Researcher: The site on PatD, a heterocyst frequency control protein from Leptolyngbyaceae, mixes hydrophobic helical surface with acidic and basic side chains. How can a nanobody cover the greasy parts while accommodating the charges?

The target is MENAQANQPLTPELIRHLLANAAHFTAFEAEPTPLMSTYRRLMEIYCVIKAGGIEAQREVAHRLEATERAALLAEIQTLAAQPSMESRVRALQQEIWELEQSVASRLNYLDTIDVQEAAIVQRCLPEIDAYFKALGPAR

The starting nanobody is EVQLQASGGGLVQAGGSLRLSCAASRSISGAFSMGWYRQAPGKQRELVASIFFGGITFYPDSVKGRFAISRDNAENTVYLQMNSLKPEDTAVYYCNTETFDGKDFWGQGTQVTVSS

The predicted pose of the binder on its target:
């Protein structure tokens, strides 16, 4: 059953409401309420913005894939001439496939972010930053 | 597929500190989030710390100011620093990672026992 509240667009008023009630939203249950799901979406967009934004995160995803694939391929090349290592080589090839799927999932996730909501969250950053600074322990 | 190994639990006196480690079998740089949960006997598993991609951390009120999560991507390891421990922190502690497509992977638990 789809939840209409989970699809409610983020507005500055809704963001303030979510932050004011955030203690209600810290318990992660198997069946989240509509407001808990909306709070999760706010948090996810906030994390993307703090990580440099959607386009920077696409670049990170591609760089991660290139770097990690190269390391796995280099290990395979070291082992490829050793018949006793065939099982290890297959495991490394499986890791490359899993890496590629993980990166594809990350890029697809970034494609789902509503850029208008991200712009609203960007404008609300002072309030959101202040909230998280008050919650977290010193780093 | 990621395999997680939690360690660092043990017996500690109230007021003491422990540092838990969670070693991942492969890179954690691509994870959506990493987290620590705990479960005391007869209670539901509860979140005690999360670290999201980009470095944002999240703590419930029960541990705020006492626990700190961090990660070392080069070592594929996530840490939980636990300070000012109380008997009510006694639980099995589990680490978790979440992927961008919503899959969760869990480590085996490590026991933390805080004596008065």
């Amino acid at each position: 059953m789809e939840n209409a509240q989970a699809n409610q667009p983020l507005t500055p008023e809704l963001i303030r409401h979510l932050l004011a009630n955030a203690a209600h939203f810290t318990a992660f249950e198997a069946e989240p309420t509509p407001l808990m799901s909306t709070y999760r979406r706010l948090m996810e967009i906030y994390c993307v913005i703090k990580a440099g934004g959607i386009e920077a995160q696409r670049e990170v995803a591609h760089r991660l894939e290139a770097t990690e694939r190269a390391a796995l391929l280099a290990e395979i090349q070291t082992l490829a001439a050793q018949p006793s290592m065939e099982s290890r080589v297959r495991a490394l090839q499986q890791e490359i496939w899993e890496l590629e799927q993980s990166v594809a999932s990350r890029l697809n996730y970034l494609d789902t972010i509503d850029v208008q909501e991200a712009a609203i969250v960007q404008r609300c950053l002072p309030e959101i930053d202040a909230y998280f600074k008050a919650l977290g322990p010193a780093r | 597929e990621v395999q997680l190994q939690a360690s660092g639990g043990g017996l500690v006196q109230a007021g003491g500190s422990l540092r838990l480690s969670c070693a991942a079998s492969r890179s954690i740089s691509g994870a959506f989030s990493m987290g620590w949960y705990r479960q005391a006997p007869g209670k539901q598993r509860e979140l005690v710390a999360s670290i999201f991609f980009g470095g944002i951390t999240f703590y419930p009120d029960s541990v705020k100011g006492r626990f700190a999560i961090s990660r070392d991507n080069a070592e594929n390891t996530v840490y939980l620093q636990m300070n000012s421990l109380k008997p009510e922190d006694t639980a099995v502690y589990y680490c978790n990672t979440e992927t961008f497509d919503g899959k969760d992977f869990w480590g085996q638990g490590t026991q933390v026992t805080v004596s008065s």

Modeller: Every structure and outcome here is computed, with nothing measured in an assay. Numbering is sequential along each chain, not an antibody scheme. Initially, the binder's CDR2 gathers around target Cys47, while binder Arg26 and Glu98 form salt bridges with target Glu98 and Arg40, respectively.

Researcher: True or false: Gly30→Gln weakens binding.

Modeller: True, predicted binding is far weaker. In CDR1, glycine only grazes target Leu64, Ser102 and Arg106. Glutamine hydrogen-bonds to that arginine, but contacts shift elsewhere: binder Ser27, Phe32 and Phe53 lose target Glu68, Tyr109 and Val48, respectively, perhaps outweighing the gains.

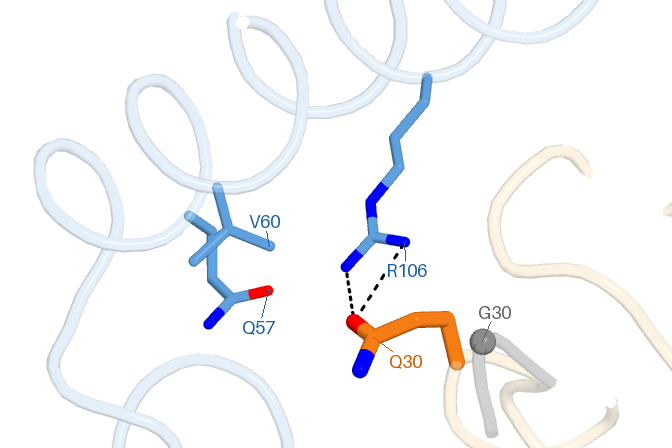
Gly30→Gln near target Gln57 and Arg106, with the old binder overlaid on the new pose, old side chain gray, new orange and target residues blue. The close-ups each come from a single predicted structure, whose polar contacts are dashed; the text counts only contacts that most of the models share.

Researcher: Would Gly30→Tyr + Phe100→Tyr bind less well than the baseline, our best design so far?

Modeller: Yes, far less well in the prediction. Phe100 in CDR3 originally rests against target Arg106 and Tyr109. The variant has no reliable pose, so neither mutation can be singled out.

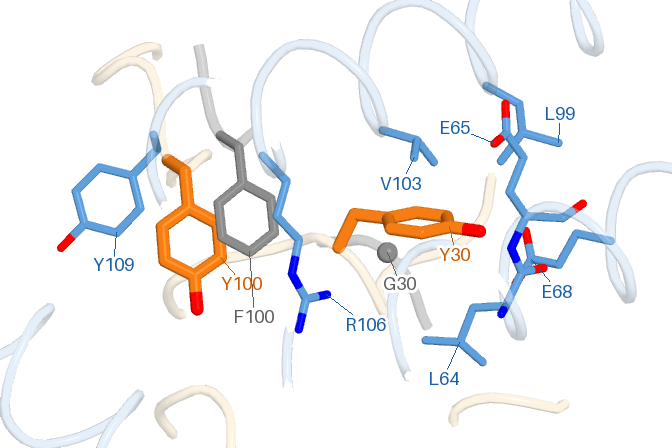
Gly30→Tyr + Phe100→Tyr near target Leu64, Arg106 and Tyr109.

Researcher: Is Gly55→Glu + Phe58→Tyr a neutral change?

Modeller: No, this CDR2 pair is predicted to be very detrimental. Position 55 has no stable contact either way. Tyr58 adds a hydrogen bond to target Thr26 but gives up packing against target Phe132. Either mutation could be responsible.

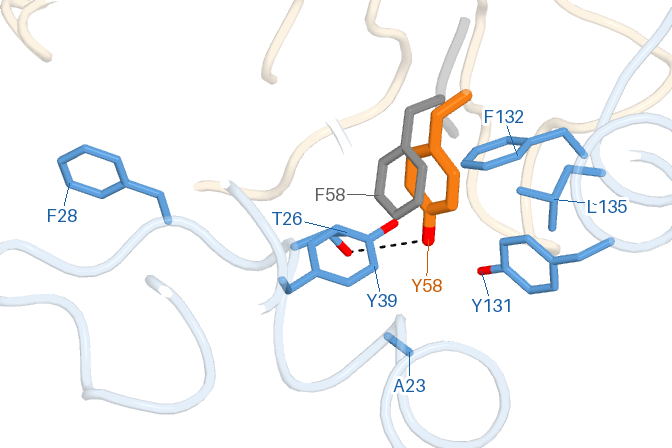
Phe58→Tyr near target Thr26 and Phe132.

Researcher: What is the expected outcome of Asp101→Glu?

Modeller: Probably greatly diminished binding. The longer CDR3 acid keeps target Ser105 and hydrogen-bonds to the backbone of target Arg106. However, binder Ser27 and Phe32 lose target Glu68 and Tyr109, suggesting a costly shift in CDR1.

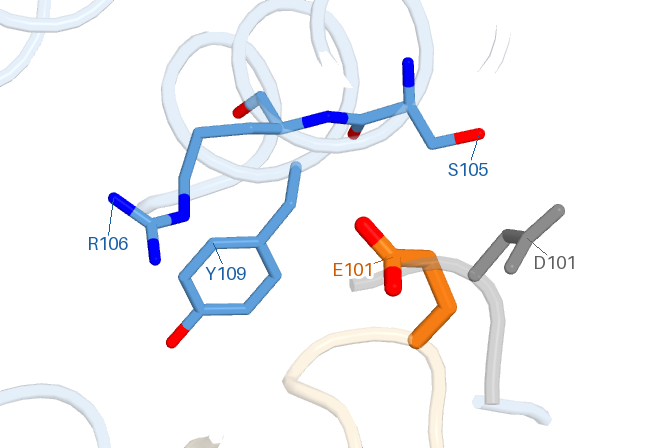
Asp101→Glu near target Ser105 and Arg106.

Researcher: Tell me whether Ile56→Phe gains or loses affinity.

Modeller: Neither; predicted affinity is about unchanged, so it isn't kept. This CDR2 position retains target Tyr46 and Cys47 and trades Lys50 for Phe132, apparently an even hydrophobic exchange.

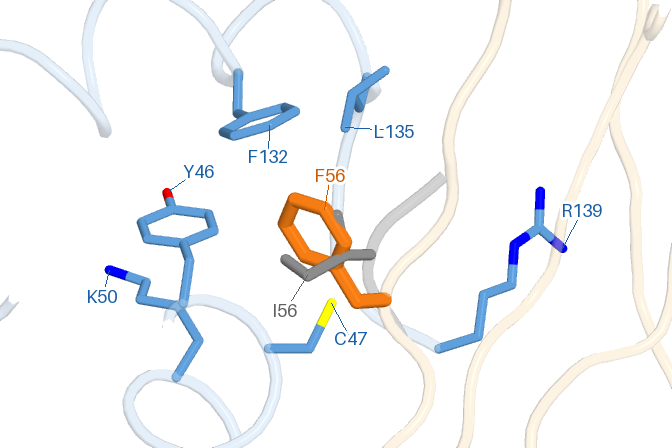
Ile56→Phe near target Tyr46, Cys47 and Phe132.

Researcher: Does Gly54→Ile strengthen binding?

Modeller: No, modelled binding gets much weaker. This CDR2 glycine just brushes target Ala51, whereas isoleucine packs against Cys47, Lys50 and Ala51. Yet binder Glu98 now approaches target Glu44. Charge repulsion or lost glycine flexibility may outweigh the extra packing.

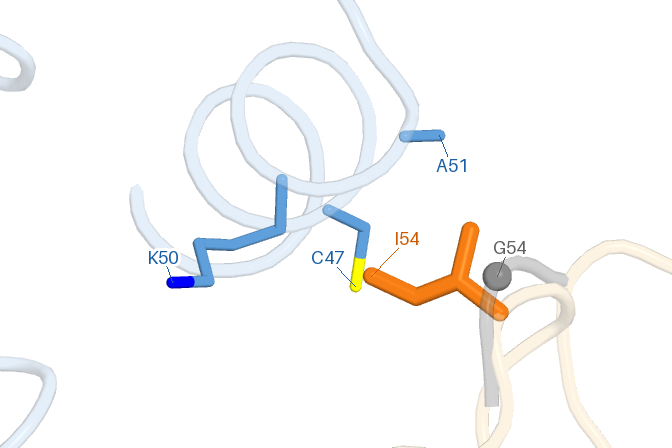
Gly54→Ile near target Cys47, Lys50 and Ala51.

Researcher: True or false: Arg26→Asn + Phe100→Asp makes a weaker binder.

Modeller: True, it is computed to be far weaker, and its placement is uncertain. The pair removes both the CDR1 charge that meets target Glu98 and the ring against target Arg106 and Tyr109. Their separate costs are unknown.

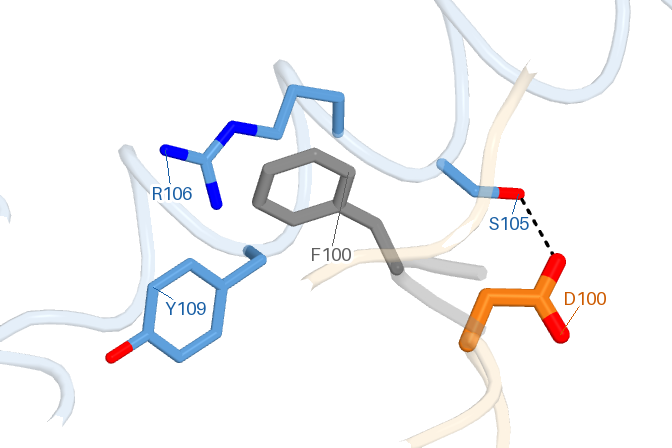
Phe100→Asp near target Arg106 and Tyr109.

Researcher: Would Phe32→His + Phe100→Tyr bind less well than the baseline?

Modeller: Yes, it is expected to bind much less well. Phe32 in CDR1 originally lies against target Glu44 and Tyr109. Both rings become more polar, but without a trustworthy pose, contacts cannot explain the loss.

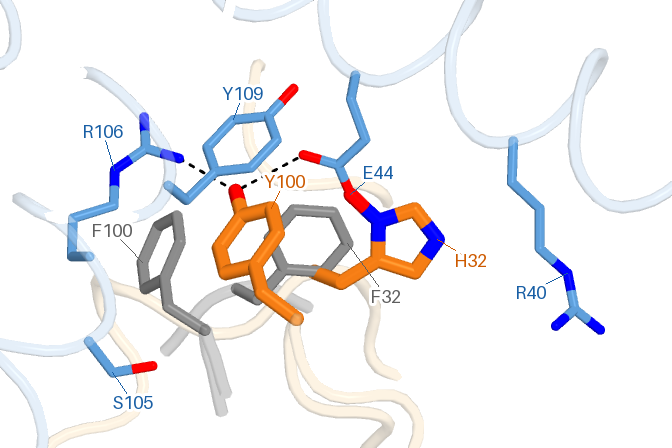
Phe32→His + Phe100→Tyr near target Glu44, Arg106 and Tyr109.

Researcher: Is Arg26→Thr + Phe53→Tyr neutral for binding?

Modeller: No, it is strongly detrimental in the model, which finds no convincing arrangement. Threonine cannot form the salt bridge to target Glu98, and tyrosine adds a hydroxyl to the CDR2 ring that meets target Cys47, Val48 and Gln57. This trial cannot separate those effects.

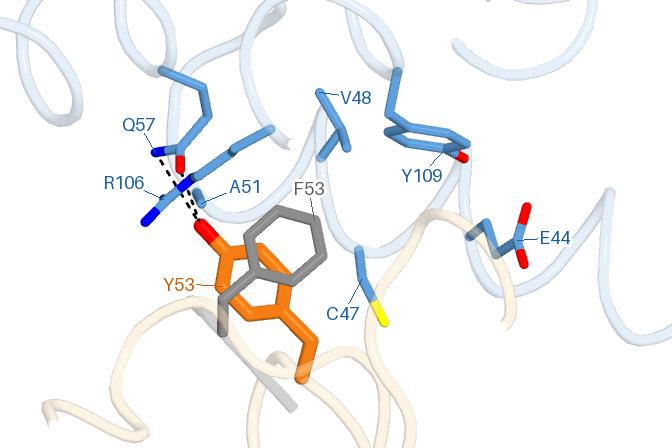
Phe53→Tyr near target Cys47, Val48 and Gln57.

Researcher: What should we expect from Phe32→Asn?

Modeller: Probably much poorer binding, with no dependable pose. A short, neutral amide may be unable to replace the ring's packing against target Glu44 and Tyr109.

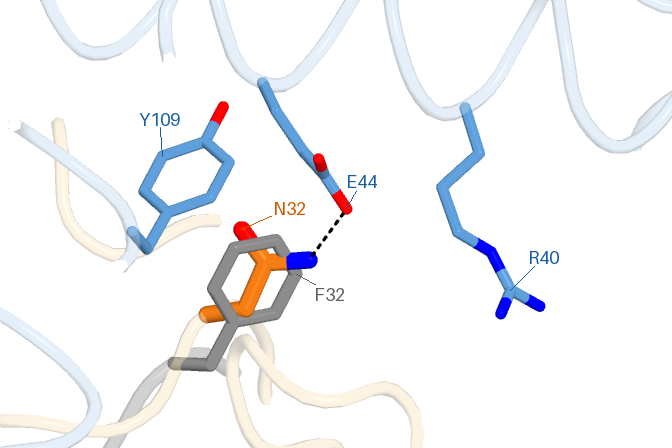
Phe32→Asn near target Arg40, Glu44 and Tyr109.

Researcher: Does Phe52→Met gain or lose affinity?

Modeller: Neither; computed affinity hardly moves, and the starting design remains the baseline. Both hydrophobic side chains touch target Cys47 from CDR2. Binder Phe58 loses target Thr26, apparently at little cost.

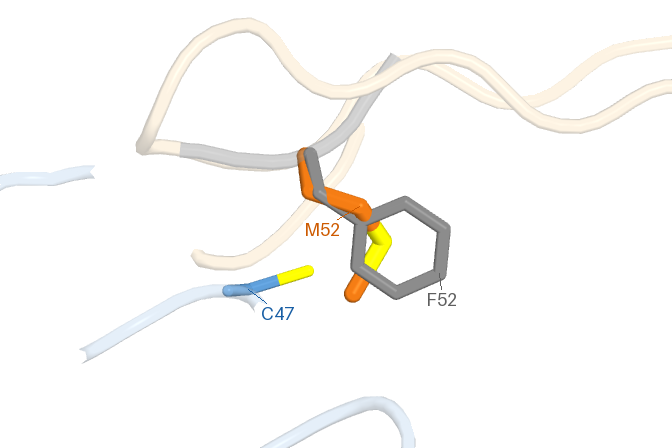
Phe52→Met beside target Cys47.

Researcher: Does Phe52→Trp + Ile56→Phe strengthen binding?

Modeller: Yes, predicted binding strengthens, and both mutations enter the baseline. The larger Trp52 ring reaches beyond target Cys47 to Arg40, Met43 and Glu44. Binder Phe56 keeps target Tyr46 and Cys47 and exchanges Lys50 for Arg139. Since Ile56→Phe alone is neutral, tryptophan's broader coverage probably supplies the gain, at least in this pairing.

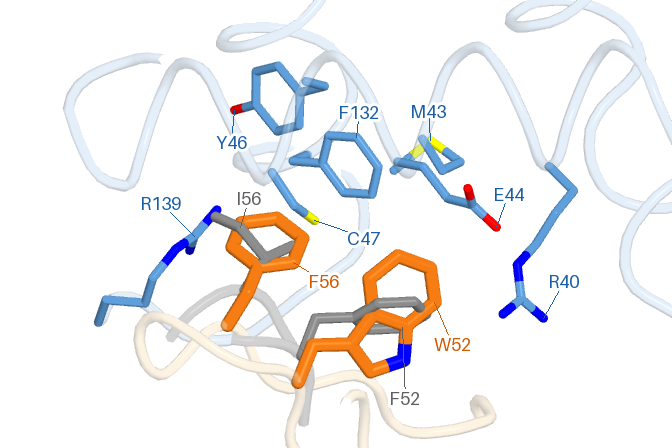
Phe52→Trp + Ile56→Phe near target Arg40, Glu44, Tyr46 and Cys47.

Researcher: True or false: Phe32→Lys weakens binding.

Modeller: False, modelled binding becomes stronger, and Lys32 is carried forward. It preserves packing against target Glu44 and Tyr109 and adds a salt bridge to that glutamate. Its long chain plausibly substitutes for the ring, as asparagine's may not, while its charge suits the acid. Binder Leu47 and Trp52 do lose target Phe28 and Met43, respectively.

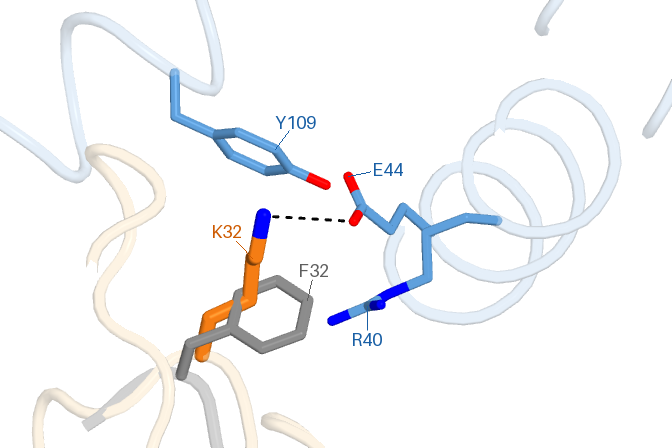
Phe32→Lys near target Arg40, Glu44 and Tyr109.

Researcher: Would Arg26→Gly bind less well than this baseline?

Modeller: No, about as well by prediction, and Arg26 stays. The salt bridge to target Glu98 disappears, while binder Phe56 and Phe58 pick up target Lys50 and Tyr46. The bridge may be worth little, or that packing may compensate.

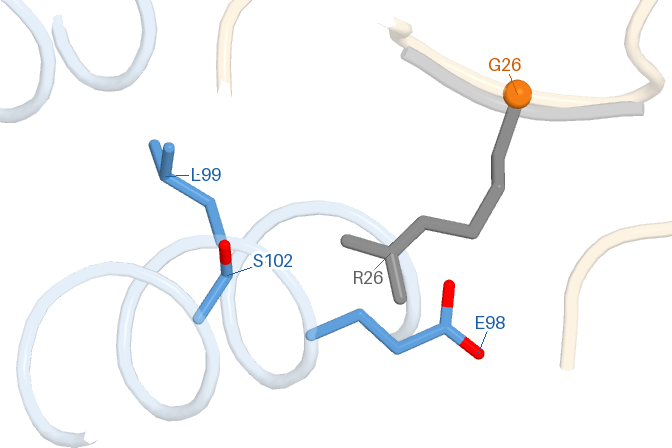
Arg26→Gly near target Glu98, Leu99 and Ser102.

Researcher: Is Tyr59→Phe a neutral change?

Modeller: Yes, it is predicted to be neutral and isn't adopted. Either CDR2 ring rests on target Pro137, so the hydroxyl seems dispensable. Binder Phe53 loses target Cys47, and binder Lys32 nears the like-charged target Arg40, without an evident net penalty.

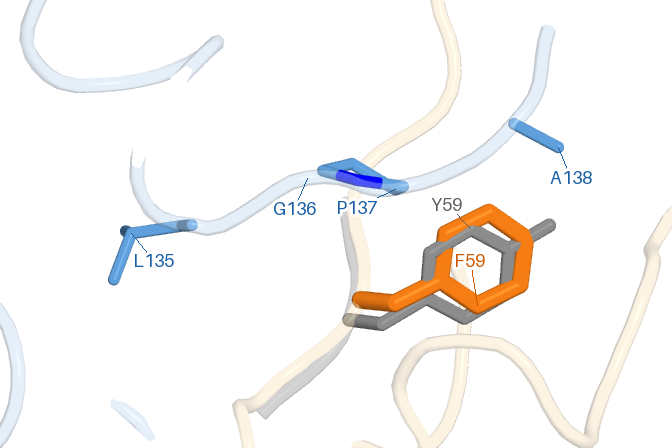
Tyr59→Phe near target Gly136 and Pro137.

Researcher: What is the expected outcome of Phe53→Tyr + Tyr59→Asp?

Modeller: Probably unchanged binding, so the baseline stands. Tyr53 keeps target Val48 and Gln57 and swaps Cys47 for Tyr109. Asp59 lets go of target Pro137, and binder Lys32 loses its packing against target Glu44. These effects may be small or may cancel.

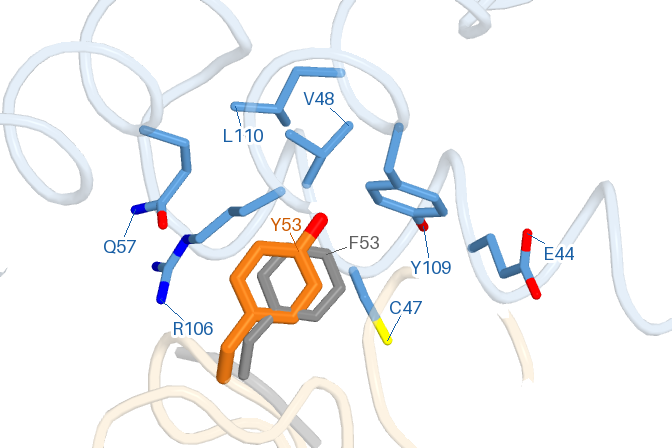
Phe53→Tyr near target Val48, Gln57 and Tyr109.

Researcher: Tell me whether Gly30→Gln gains or loses affinity on the current baseline.

Modeller: It gains predicted affinity and is kept. Where glycine makes only glancing contact, glutamine hydrogen-bonds to target Arg106 and the Ala61 backbone, and packs against target Ser102 and Val103. Binder Ser27 also keeps target Glu68 this time. The same mutation does badly in the starting design, so the intervening changes may position CDR1 to accommodate it.

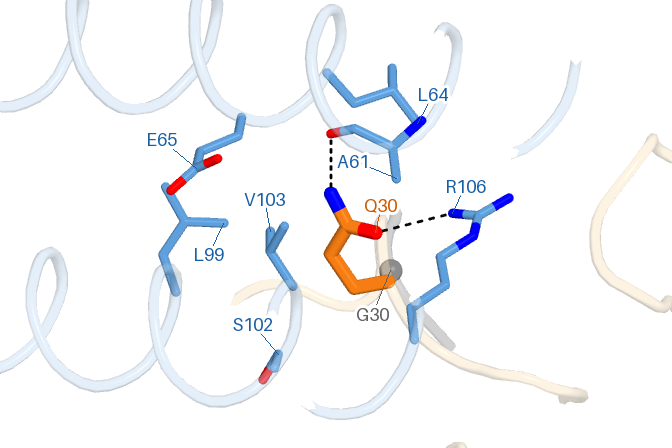
Gly30→Gln near target Ala61, Ser102, Val103 and Arg106.

Researcher: Which design comes out best overall?

Modeller: The one carrying Gly30→Gln + Phe32→Lys + Phe52→Trp + Ile56→Phe. It has a confidently modelled interface and is predicted to bind far better than the start.

Its sequence is EVQLQASGGGLVQAGGSLRLSCAASRSISQAKSMGWYRQAPGKQRELVASIWFGGFTFYPDSVKGRFAISRDNAENTVYLQMNSLKPEDTAVYYCNTETFDGKDFWGQGTQVTVSS

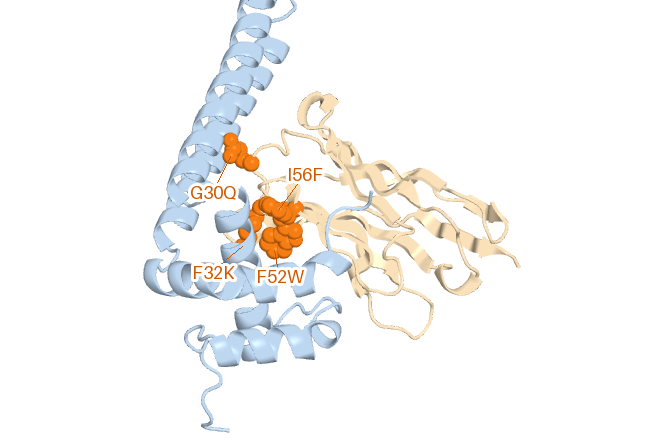
The final complex, with the target pale blue, the binder pale orange and side chains that differ from the start as orange spheres.

Researcher: What does this target want from a binder?

Modeller: The predictions favor aromatic coverage around target Cys47, with a broad tryptophan at binder position 52 and rings at 53, 56 and 58, although isoleucine serves about as well at 56 in the starting design. They favor a long, positive side chain at binder position 32, pairing with target Glu44 while lying against target Tyr109. In that setting, binder Gln30 can link target Ala61 and Arg106.

Around this core, the favored design keeps binder Phe100 against target Arg106 and Tyr109, binder Glu98 paired with target Arg40, and binder Ser27 and Ser29 hydrogen-bonded to target Glu68. The binder's framework residues Tyr37 and Trp106 cover target Phe28. Binder positions 26 and 59 appear more forgiving.

The predictions argue against a short amide at binder position 32, isoleucine at 54 and a longer acid at 101. Replacing Phe100 or Phe58 looks risky, though each changes only alongside another mutation. An added contact can come with losses elsewhere, so judge the whole interface, and reconsider a rejected mutation once its surroundings change.